Mutations in a minibinder against a bacterial effector binding domain

The target is the bacterial transcription activator effector binding domain-containing protein from Crenobacter luteus.

Target sequence: MQHKTVASQLVLFRRECLTIPQVAGFADRHCAAIRDEAARCGLAVAGPWIFVSHGLPDNPDQQYWVDFCLPVAPPLDASLADGAALKELEAFSCISETYKGKLADLFAAGYAPLLREAARAGEQLSGQSREVYWRWLGADSPDNCVEIQFGLSRR

Starting binder sequence: DFEEKVEDILDKLGELFKNLDKDGEEKILKTIWEYVKKLKKLGKDDDGDDSKNKRFIKRLIKVIIFVFFKLLDFLDKDD

Predicted complex (target, then binder):
């Protein structure tokens, strides 16, 4: 469990309005497109995938906004990145929990510890959340390393 | 108290999600709905100073629904 501010970072990204069951399919397509764009533009990967959710839905039919982000180093030649979907992913005041394990452990090892801390400390949550995929080897792998971040509101 | 009731529900949901399977999907969804009802009742504190608790409960319910359907999607793809 950590309370921290994640620094802003340059990312390649795709933004999508989607429902919960659509996330995996869009993630596959957009991550492939982002990797291709990084290669074509000569952008060096600088960090793990970051999936940013802008307010979670409360049912499987409700759409919500997700950014699929890949941190990159600043381009060596700025003209080579013309037209690339680049943005500064904003700095993020958050509480964070990192877990190793299967996707089935996501709630008990990831989200639940964050919810316990928010309840214990009386933290106000902003509604933005992020999933940082430090290592992803498939839903059944015990060796995945995933960080869950809940944004904090200013008090 | 509020924190104790929330902690109990989180513990039970943690065990539920670890044992989620596609053949029991409807039964598990009904169980989740009962916990959501309990959480909504907990967030309706009639003493008037718990707008923070109400907002937190709304967030908690959204996380529960999000995780449930995320896990279901991967279970459907394993077959």
């Amino acid at each position: 469990m950590q309370h921290k501010t994640v620094a802003s970072q340059l990312v390649l990204f795709r933004r999508e309005c989607l429902t919960i069951p659509q996330v995996a399919g869009f993630a596959d397509r957009h991550c492939a497109a982002i990797r291709d764009e990084a290669a074509r533009c000569g952008l060096a990967v600088a960090g793990p995938w970051i999936f940013v959710s802008h307010g979670l839905p409360d049912n499987p039919d409700q759409q919500y906004w997700v950014d699929f982000c890949l941190p990159v180093a600043p381009p060596l030649d700025a003209s080579l990145a013309d037209g690339a979907a680049l943005k500064e992913l904003e700095a993020f005041s958050c509480i964070s929990e990192t877990y190793k394990g299967k996707l089935a452990d996501l709630f008990a090892a990831g989200y639940a510890p964050l919810l316990r801390e928010a309840a214990r400390a009386g933290e106000q949550l902003s509604g933005q959340s992020r999933e940082v995929y430090w290592r992803w080897l498939g839903a059944d792998s015990p060796d995945n390393c995933v960080e869950i971040q809940f944004g904090l509101s200013r008090r | 108290d509020f924190e104790e009731k929330v902690e109990d529900i989180l513990d039970k949901l943690g065990e539920l999600f670890k044992n989620l399977d596609k053949d029991g999907e409807e039964k598990i969804l009904k169980t989740i709905w009962e916990y959501v009802k309990k959480l909504k009742k907990l967030g309706k504190d009639d003493d008037g100073d718990d707008s923070k608790n109400k907002r937190f409960i709304k967030r908690l319910i959204k996380v529960i629904i999000f995780v449930f359907f995320k896990l279901l999607d991967f279970l459907d793809k394993d077959d």

All structures, and the effects of each sequence change, are computed predictions rather than measurements.

The predicted effect of the binder mutations Ile65Val + Phe66Leu + Leu71Ile on binding, judged against the starting design, is a large reduction. All three lie in helix 3. Leu66 keeps the phenylalanine's target partners, Ile20, Leu56 and Tyr111, while Val65 adds target Asn59 and Ile71 adds target Ala104. Binder Lys70 leaves target Leu106. These contacts hardly explain the loss, although leucine may fill the aromatic ring's space poorly. The starting design remains the current lead.

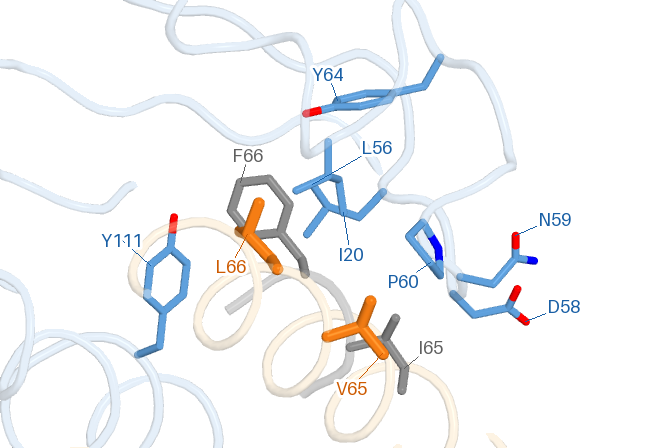
Phe66Leu and Ile65Val near target Ile20, Leu56, Asp58 and Tyr111, with old side chains gray, new ones orange and target residues blue. The close-ups each come from a single predicted structure, whose polar contacts are dashed; the text follows the consensus of the predictions, so the two can differ.

The Leu60Lys + Val63Tyr + Phe66Arg mutant is predicted to leave the binder far less able to bind the target. The original helix 3 residues cover target Ile20, Leu56, Tyr111 and Leu115, whereas the mutant cannot be placed reliably. Two charges and a bulkier ring probably suit this nonpolar surface badly.

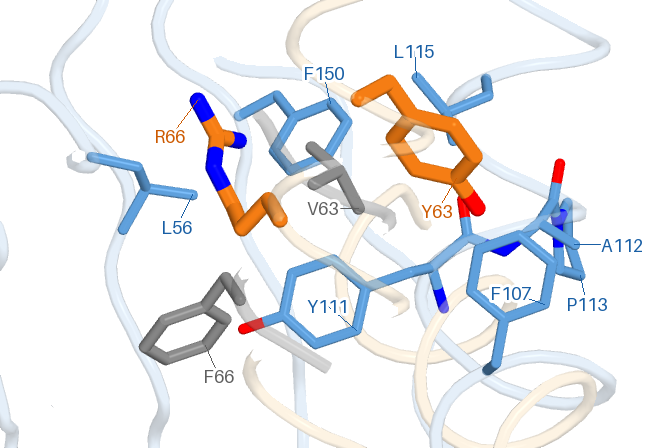
Phe66Arg and Val63Tyr laid onto the earlier design's pose, near target Leu56, Phe107, Tyr111 and Leu115.

Modelled affinity for the target after Leu60Trp + Ile64Trp is greatly reduced. Binder position 60 extends its reach from target Leu115 to Ala118, Ala119 and Leu125, while position 64 trades target Phe107 for Leu115 and Arg116. The binder shifts, and its Leu10 loses target Phe107 and Leu115. The indole rings appear too large to preserve the original fit.

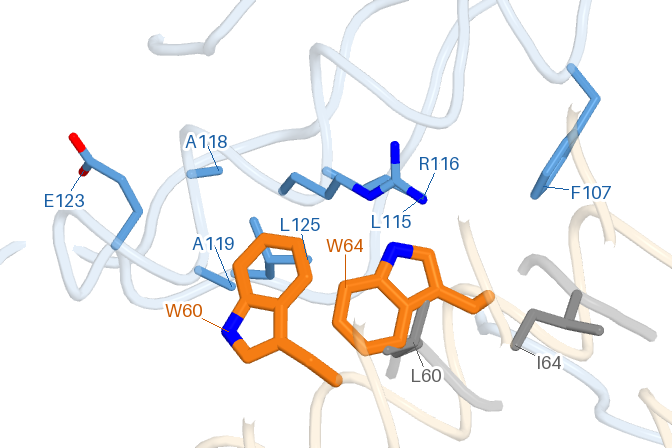
Leu60Trp and Ile64Trp with target Phe107, Leu115, Arg116 and Leu125.

With Leu10Pro + Arg55His on the binder, computed affinity falls far below that of the current lead. Leu10 in helix 1 rests against target Phe107, Leu115 and Arg116, while binder Arg55 only grazes target Gln124. No dependable bound arrangement emerges for the mutant. Proline, which lacks the backbone hydrogen needed for helical hydrogen bonding, is the likelier cause, though it is not tested alone.

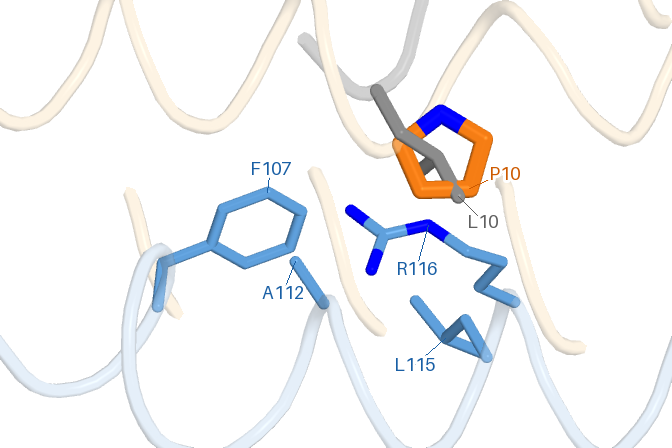
Leu10Pro beside target Phe107, Ala112, Leu115 and Arg116.

When Ile65Asn + Asp78Ser is applied, binding is expected to weaken. Ser78, near the binder's C terminus, removes a negative charge close to target Asp140 but forms no lasting contact. Asn65 still meets target Asp58, while binder Lys62 loses target Leu56 and binder Phe66 loses target Tyr111. Asparagine, a polar and weak helix former, may loosen this stretch of helix 3.

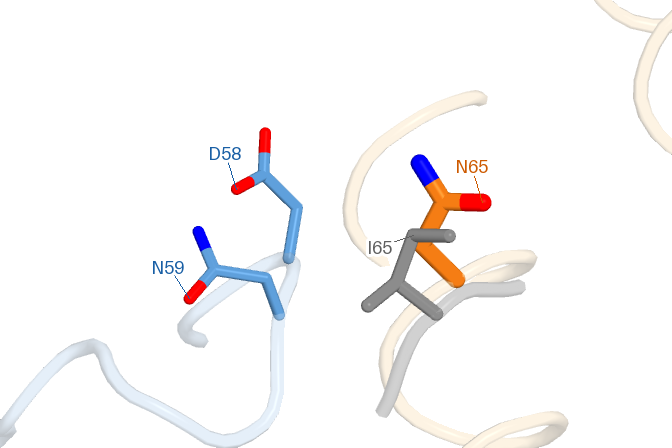
Ile65Asn beside target Asp58 and Asn59.

The computed effect of Leu10Tyr + Lys52Asn + Val63Met on binding, judged against the current lead, is a large reduction. Binder Lys52 is peripheral, but Leu10 and Val63 together cover target Phe107, Tyr111 and Leu115. The mutant's placement is uncertain, so crowding of this patch by the larger tyrosine and methionine is only a plausible explanation.

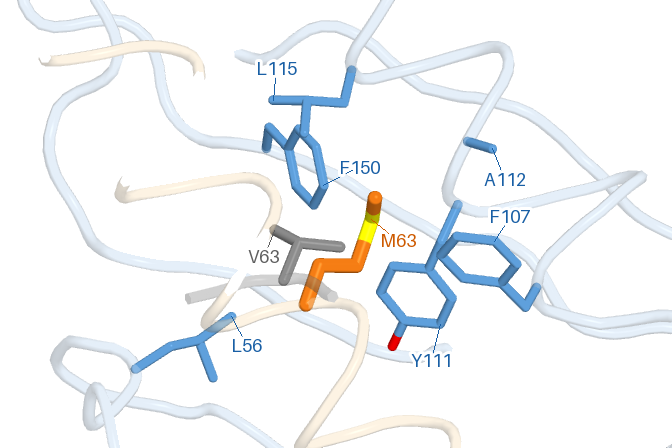
Val63Met among target Leu56, Phe107, Tyr111, Leu115 and Phe150.

The Lys18Arg + Phe56Thr + Arg59Lys mutant is predicted to leave the binder about as able to bind the target. In helix 1, Arg18 turns a marginal contact with target Asp105 into a salt bridge. In helix 3, the smaller Thr56 keeps target Ala119 but loses Leu115 and Ala118, and Lys59 lacks the arginine's hydrogen bond to the backbone of target Leu125. Gains and losses may cancel, and the mutant is not adopted.

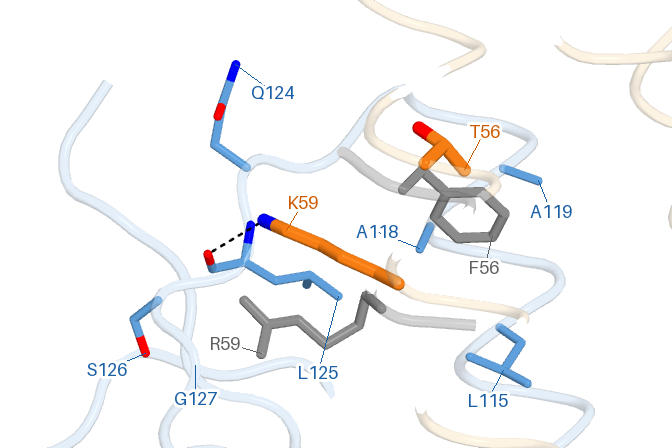
Phe56Thr and Arg59Lys with target Leu115, Ala118, Ala119 and Leu125.

Predicted affinity for the target after Glu7Ser + Lys62Met is reduced. At binder position 7, a salt bridge to target Arg116 becomes a hydrogen bond. Met62 only brushes target Leu56 and Asp58, against which the lysine lay. Each mutation removes a charge near an opposite one on the target, which probably costs attraction.

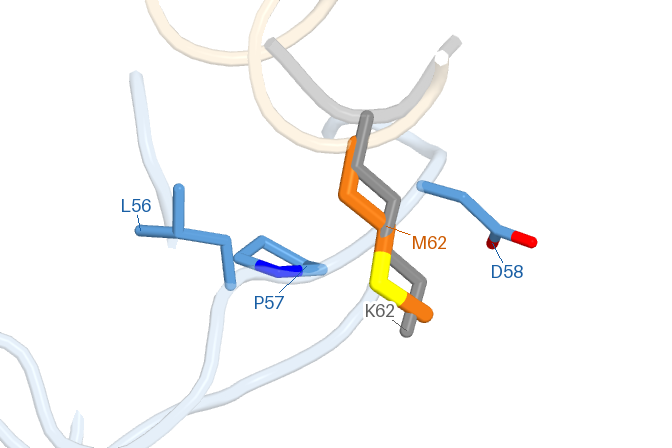
Lys62Met beside target Leu56, Pro57 and Asp58.

With Lys52Gln + Ile65Phe on the binder, modelled affinity decreases relative to the current lead. Position 52 stays at the fringe of target Gln124. Phe65 meets target Asp58 as the isoleucine did, and binder Lys62 loses target Leu56. The ring finds no new partner and may be awkwardly large beside this target loop.

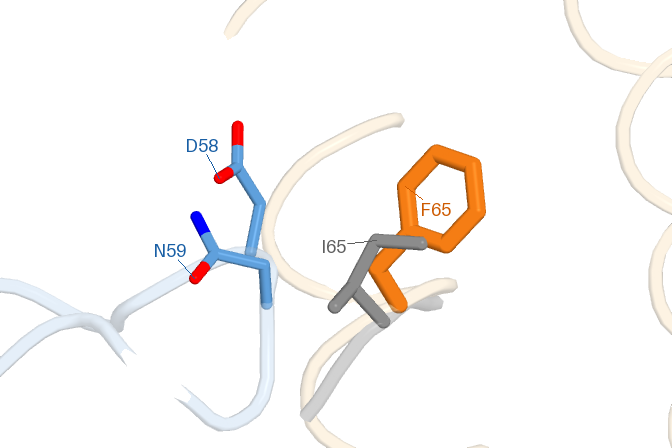
Ile65Phe beside target Asp58 and Asn59.

When Glu7Asp + Phe69Met + Phe74Gln is applied, binding is expected to persist about unchanged. The shorter Asp7 still pairs with target Arg116. In helix 3, Met69 retains target Ile20 and Pro60, and Gln74 retains target Leu103 and Ala139. Binder Lys70 also gains a hydrogen bond to target Tyr133. Neither aromatic ring seems essential in this combination, but the current lead stays.

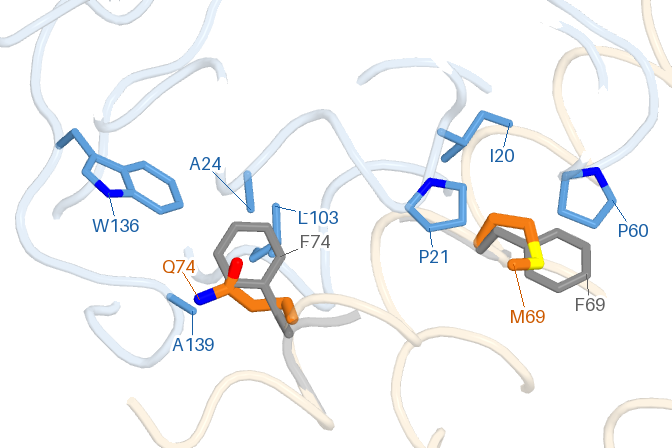
Phe74Gln and Phe69Met with target Ile20, Pro60, Leu103 and Ala139.

The modelled effect of Gly14Val + Leu60Pro + Ile64Leu on binding is a large reduction from the current lead. Binder Gly14 lies just within reach of target Phe107 and Ala108, while binder Leu60 and Ile64 meet target Leu115 and Phe107, respectively. The mutant has no trustworthy placement. Proline may distort helix 3, and valine may crowd the space that glycine leaves on helix 1.

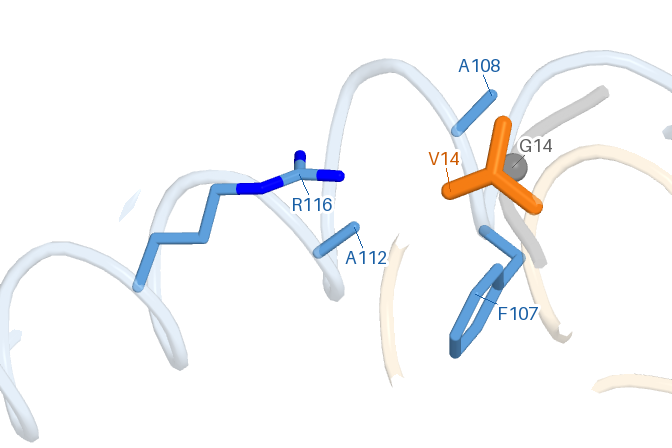
Gly14Val near target Phe107, Ala108, Ala112 and Arg116.

The Arg55Tyr + Asp78Pro mutant is predicted to leave the binder less able to bind the target. Tyr55 replaces a glancing contact with target Gln124 by a hydrogen bond to the backbone of target Leu125, and Pro78 removes the like charge near target Asp140. Both changes look favorable and do not explain the result. Binder Phe66 loses target Tyr111, but it also does so in the neutral Lys18Arg + Phe56Thr + Arg59Lys mutant.

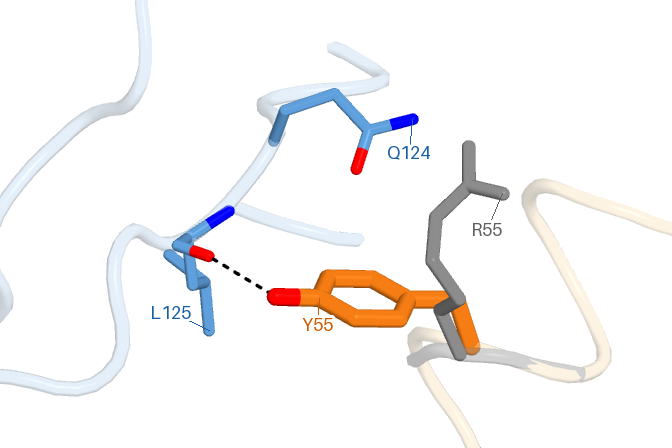
Arg55Tyr beside target Gln124 and Leu125.

Computed affinity for the target after Leu71Trp + Asp78Arg is sharply reduced. Arg78 converts the likely repulsion from target Asp140 into a salt bridge, and Trp71 stays on target Leu103. Farther away, however, binder Leu10 and Leu60 both lose target Leu115. The bulky tryptophan may lever the helices off this hydrophobic patch, at a cost the new ion pair cannot repay.

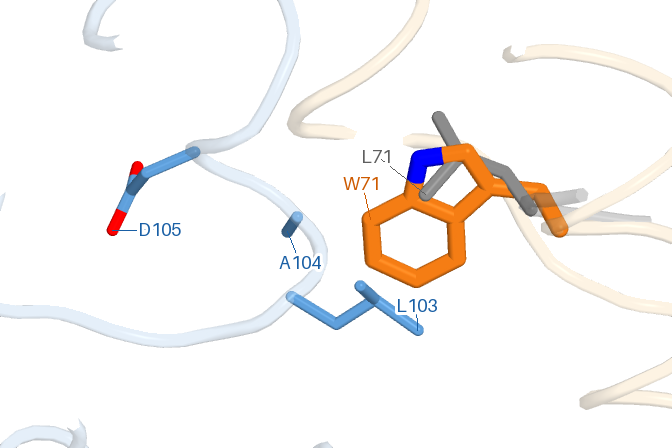
Leu71Trp beside target Leu103, Ala104 and Asp105.

With Leu13Lys + Lys62Met on the binder, predicted affinity decreases steeply relative to the current lead. Leu13 in helix 1 originally lies against target Phe107, and Lys62 against target Leu56 and Asp58. How the mutant would sit is unresolved. Lys62Met accompanied a milder loss earlier, which suggests that the charge introduced beside target Phe107 adds to the damage.

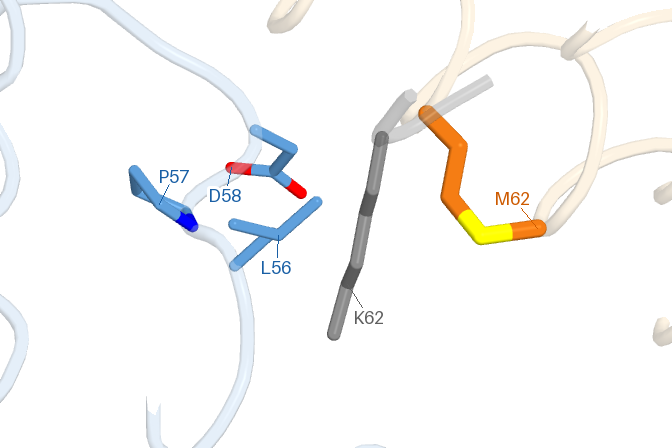
Lys62Met laid onto the earlier design's pose, near target Leu56, Pro57 and Asp58.

When Glu7Asp + Leu10Ile + Lys70Arg is applied, binding is expected to strengthen. Asp7 preserves the salt bridge to target Arg116, and Ile10 keeps target Phe107 while giving up Leu115. Arg70 retains the salt bridge to target Glu131, hydrogen bonds to target Tyr133, and exchanges target Leu106 for Ile20 and Val23. Its broad guanidinium group may serve both polar partners well, although lysine also reaches Tyr133 in some unimproved mutants and no mutation is isolated here. Elsewhere, binder Leu60 gains target Phe107 and binder Lys62 pairs with target Asp58, while binder Asp11 loses its bridge to target Arg116. This mutant becomes the current lead.

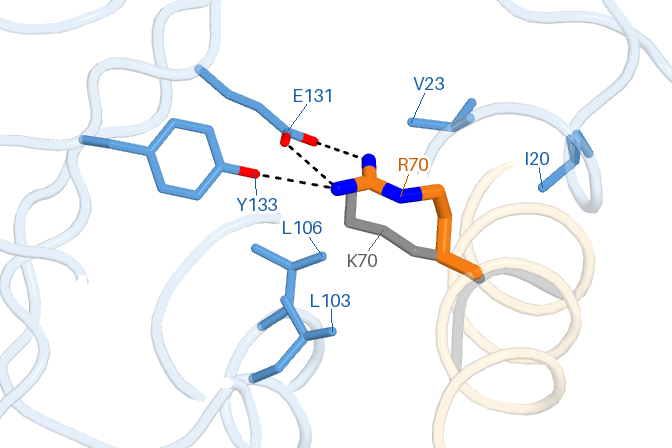
Lys70Arg among target Ile20, Val23, Leu106, Glu131 and Tyr133.

The predicted effect of Phe17Met + Lys18Arg on binding, judged against the current lead, is an improvement. In helix 1, the flexible, nonpolar Met17 maintains the contact with target Phe107. Arg18 lies against target Asp105 and forms a salt bridge that the lysine did not. The same bridge appeared in the earlier, neutral Lys18Arg mutant, where losses at binder positions 56 and 59 may have masked a benefit, but methionine could contribute too. Both mutations are carried forward.

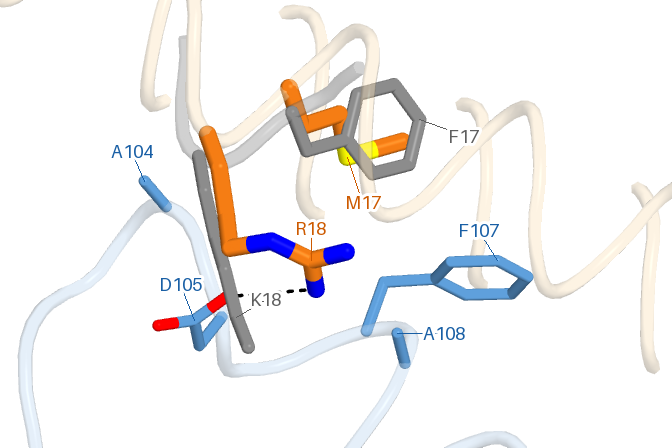
Lys18Arg and Phe17Met with target Ala104, Asp105, Phe107 and Ala108.

The Glu3Asp + Arg59Thr mutant is expected to leave the binder about as able to bind the target. Position 3 in helix 1 switches its salt bridge from target Arg120 to Arg116, and Thr59 keeps target Leu115 while losing Leu125. These positions seem to tolerate shorter side chains, perhaps because each still has a partner. The current lead is unchanged.

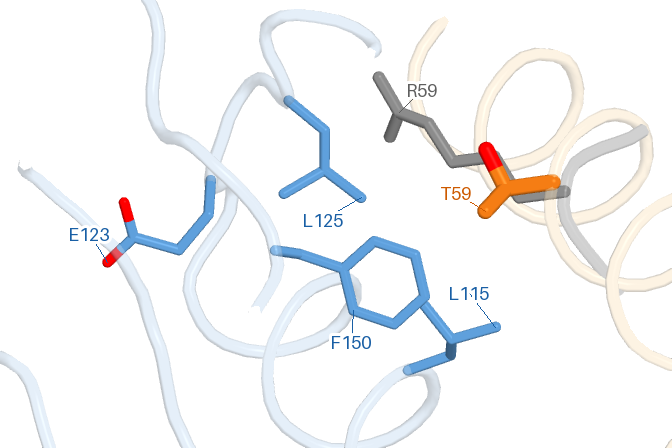
Arg59Thr near target Leu115, Glu123, Leu125 and Phe150.

Modelled affinity for the target after Lys52Trp + Arg59Gly + Arg70Phe is reduced. Trp52 reaches target Ala119 from a previously unengaged position, but Gly59 gives up most of the arginine's contact with target Leu115 and Leu125. Phe70 lies against target Val23, Ala24 and Leu103, without the salt bridge to Glu131 or the hydrogen bond to Tyr133. The added nonpolar contacts apparently fail to cover these losses, and glycine may also destabilize helix 3.

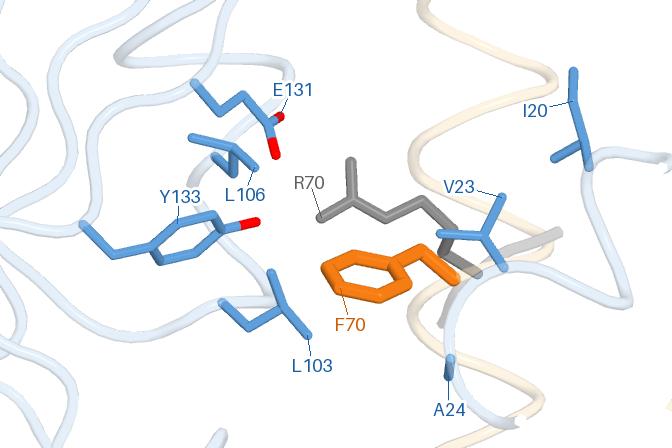
Arg70Phe among target Val23, Ala24, Leu103, Glu131 and Tyr133.

With Glu3Leu + Phe69Leu + Lys77Ile on the binder, computed affinity decreases relative to the current lead. Leu69 keeps target Ile20 and Pro60, but Leu3 forfeits the salt bridge to target Arg120, and Ile77 loses the lysine's faint contact with target Pro21 and Gly25. Replacing charged edge residues with hydrophobic ones that find no partner is a plausible cause, though a poorer fit at position 69 is not excluded.

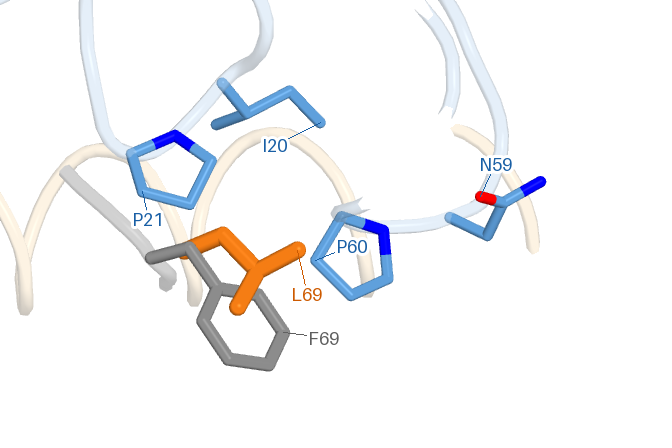
Phe69Leu beside target Ile20, Pro21, Asn59 and Pro60.

The best design overall carries Glu7Asp + Leu10Ile + Phe17Met + Lys18Arg + Lys70Arg. It is predicted to bind far better than the starting design, and its interface is modelled with confidence.

Final binder sequence: DFEEKVDDIIDKLGELMRNLDKDGEEKILKTIWEYVKKLKKLGKDDDGDDSKNKRFIKRLIKVIIFVFFRLLDFLDKDD

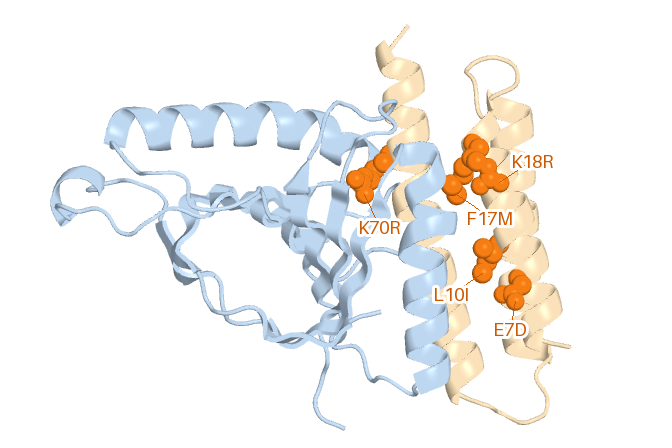
The whole final complex, with the target pale blue, the binder pale orange and side chains that differ from the start as orange spheres.

The predictions favor a binder that covers target Phe107, Tyr111 and Leu115 with closely fitting nonpolar side chains. Binder Ile10, Leu13 and Met17 in helix 1 and Leu60, Val63, Ile64 and Val67 in helix 3 supply these at moderate size, while binder Phe66 spans target Ile20, Leu56 and Tyr111. Around this core, complementary charges are favored: acidic residues at binder positions 3 and 7 for target Arg120 and Arg116, arginine at 18 for target Asp105, lysine at 62 beside target Asp58, and arginine at 70 for target Glu131 and Tyr133. Binder positions 56, 59, 69 and 74 accept some substitutions, whereas every mutant replacing Ile65 or Leu71 fares worse.

Because the mutations come in groups, these preferences remain inferences. Within that limit, the predictions favor keeping charges and oversized side chains out of the core, avoiding proline within the contacting helices, and never trading the fit of the hydrophobic core for an extra bond at the edge.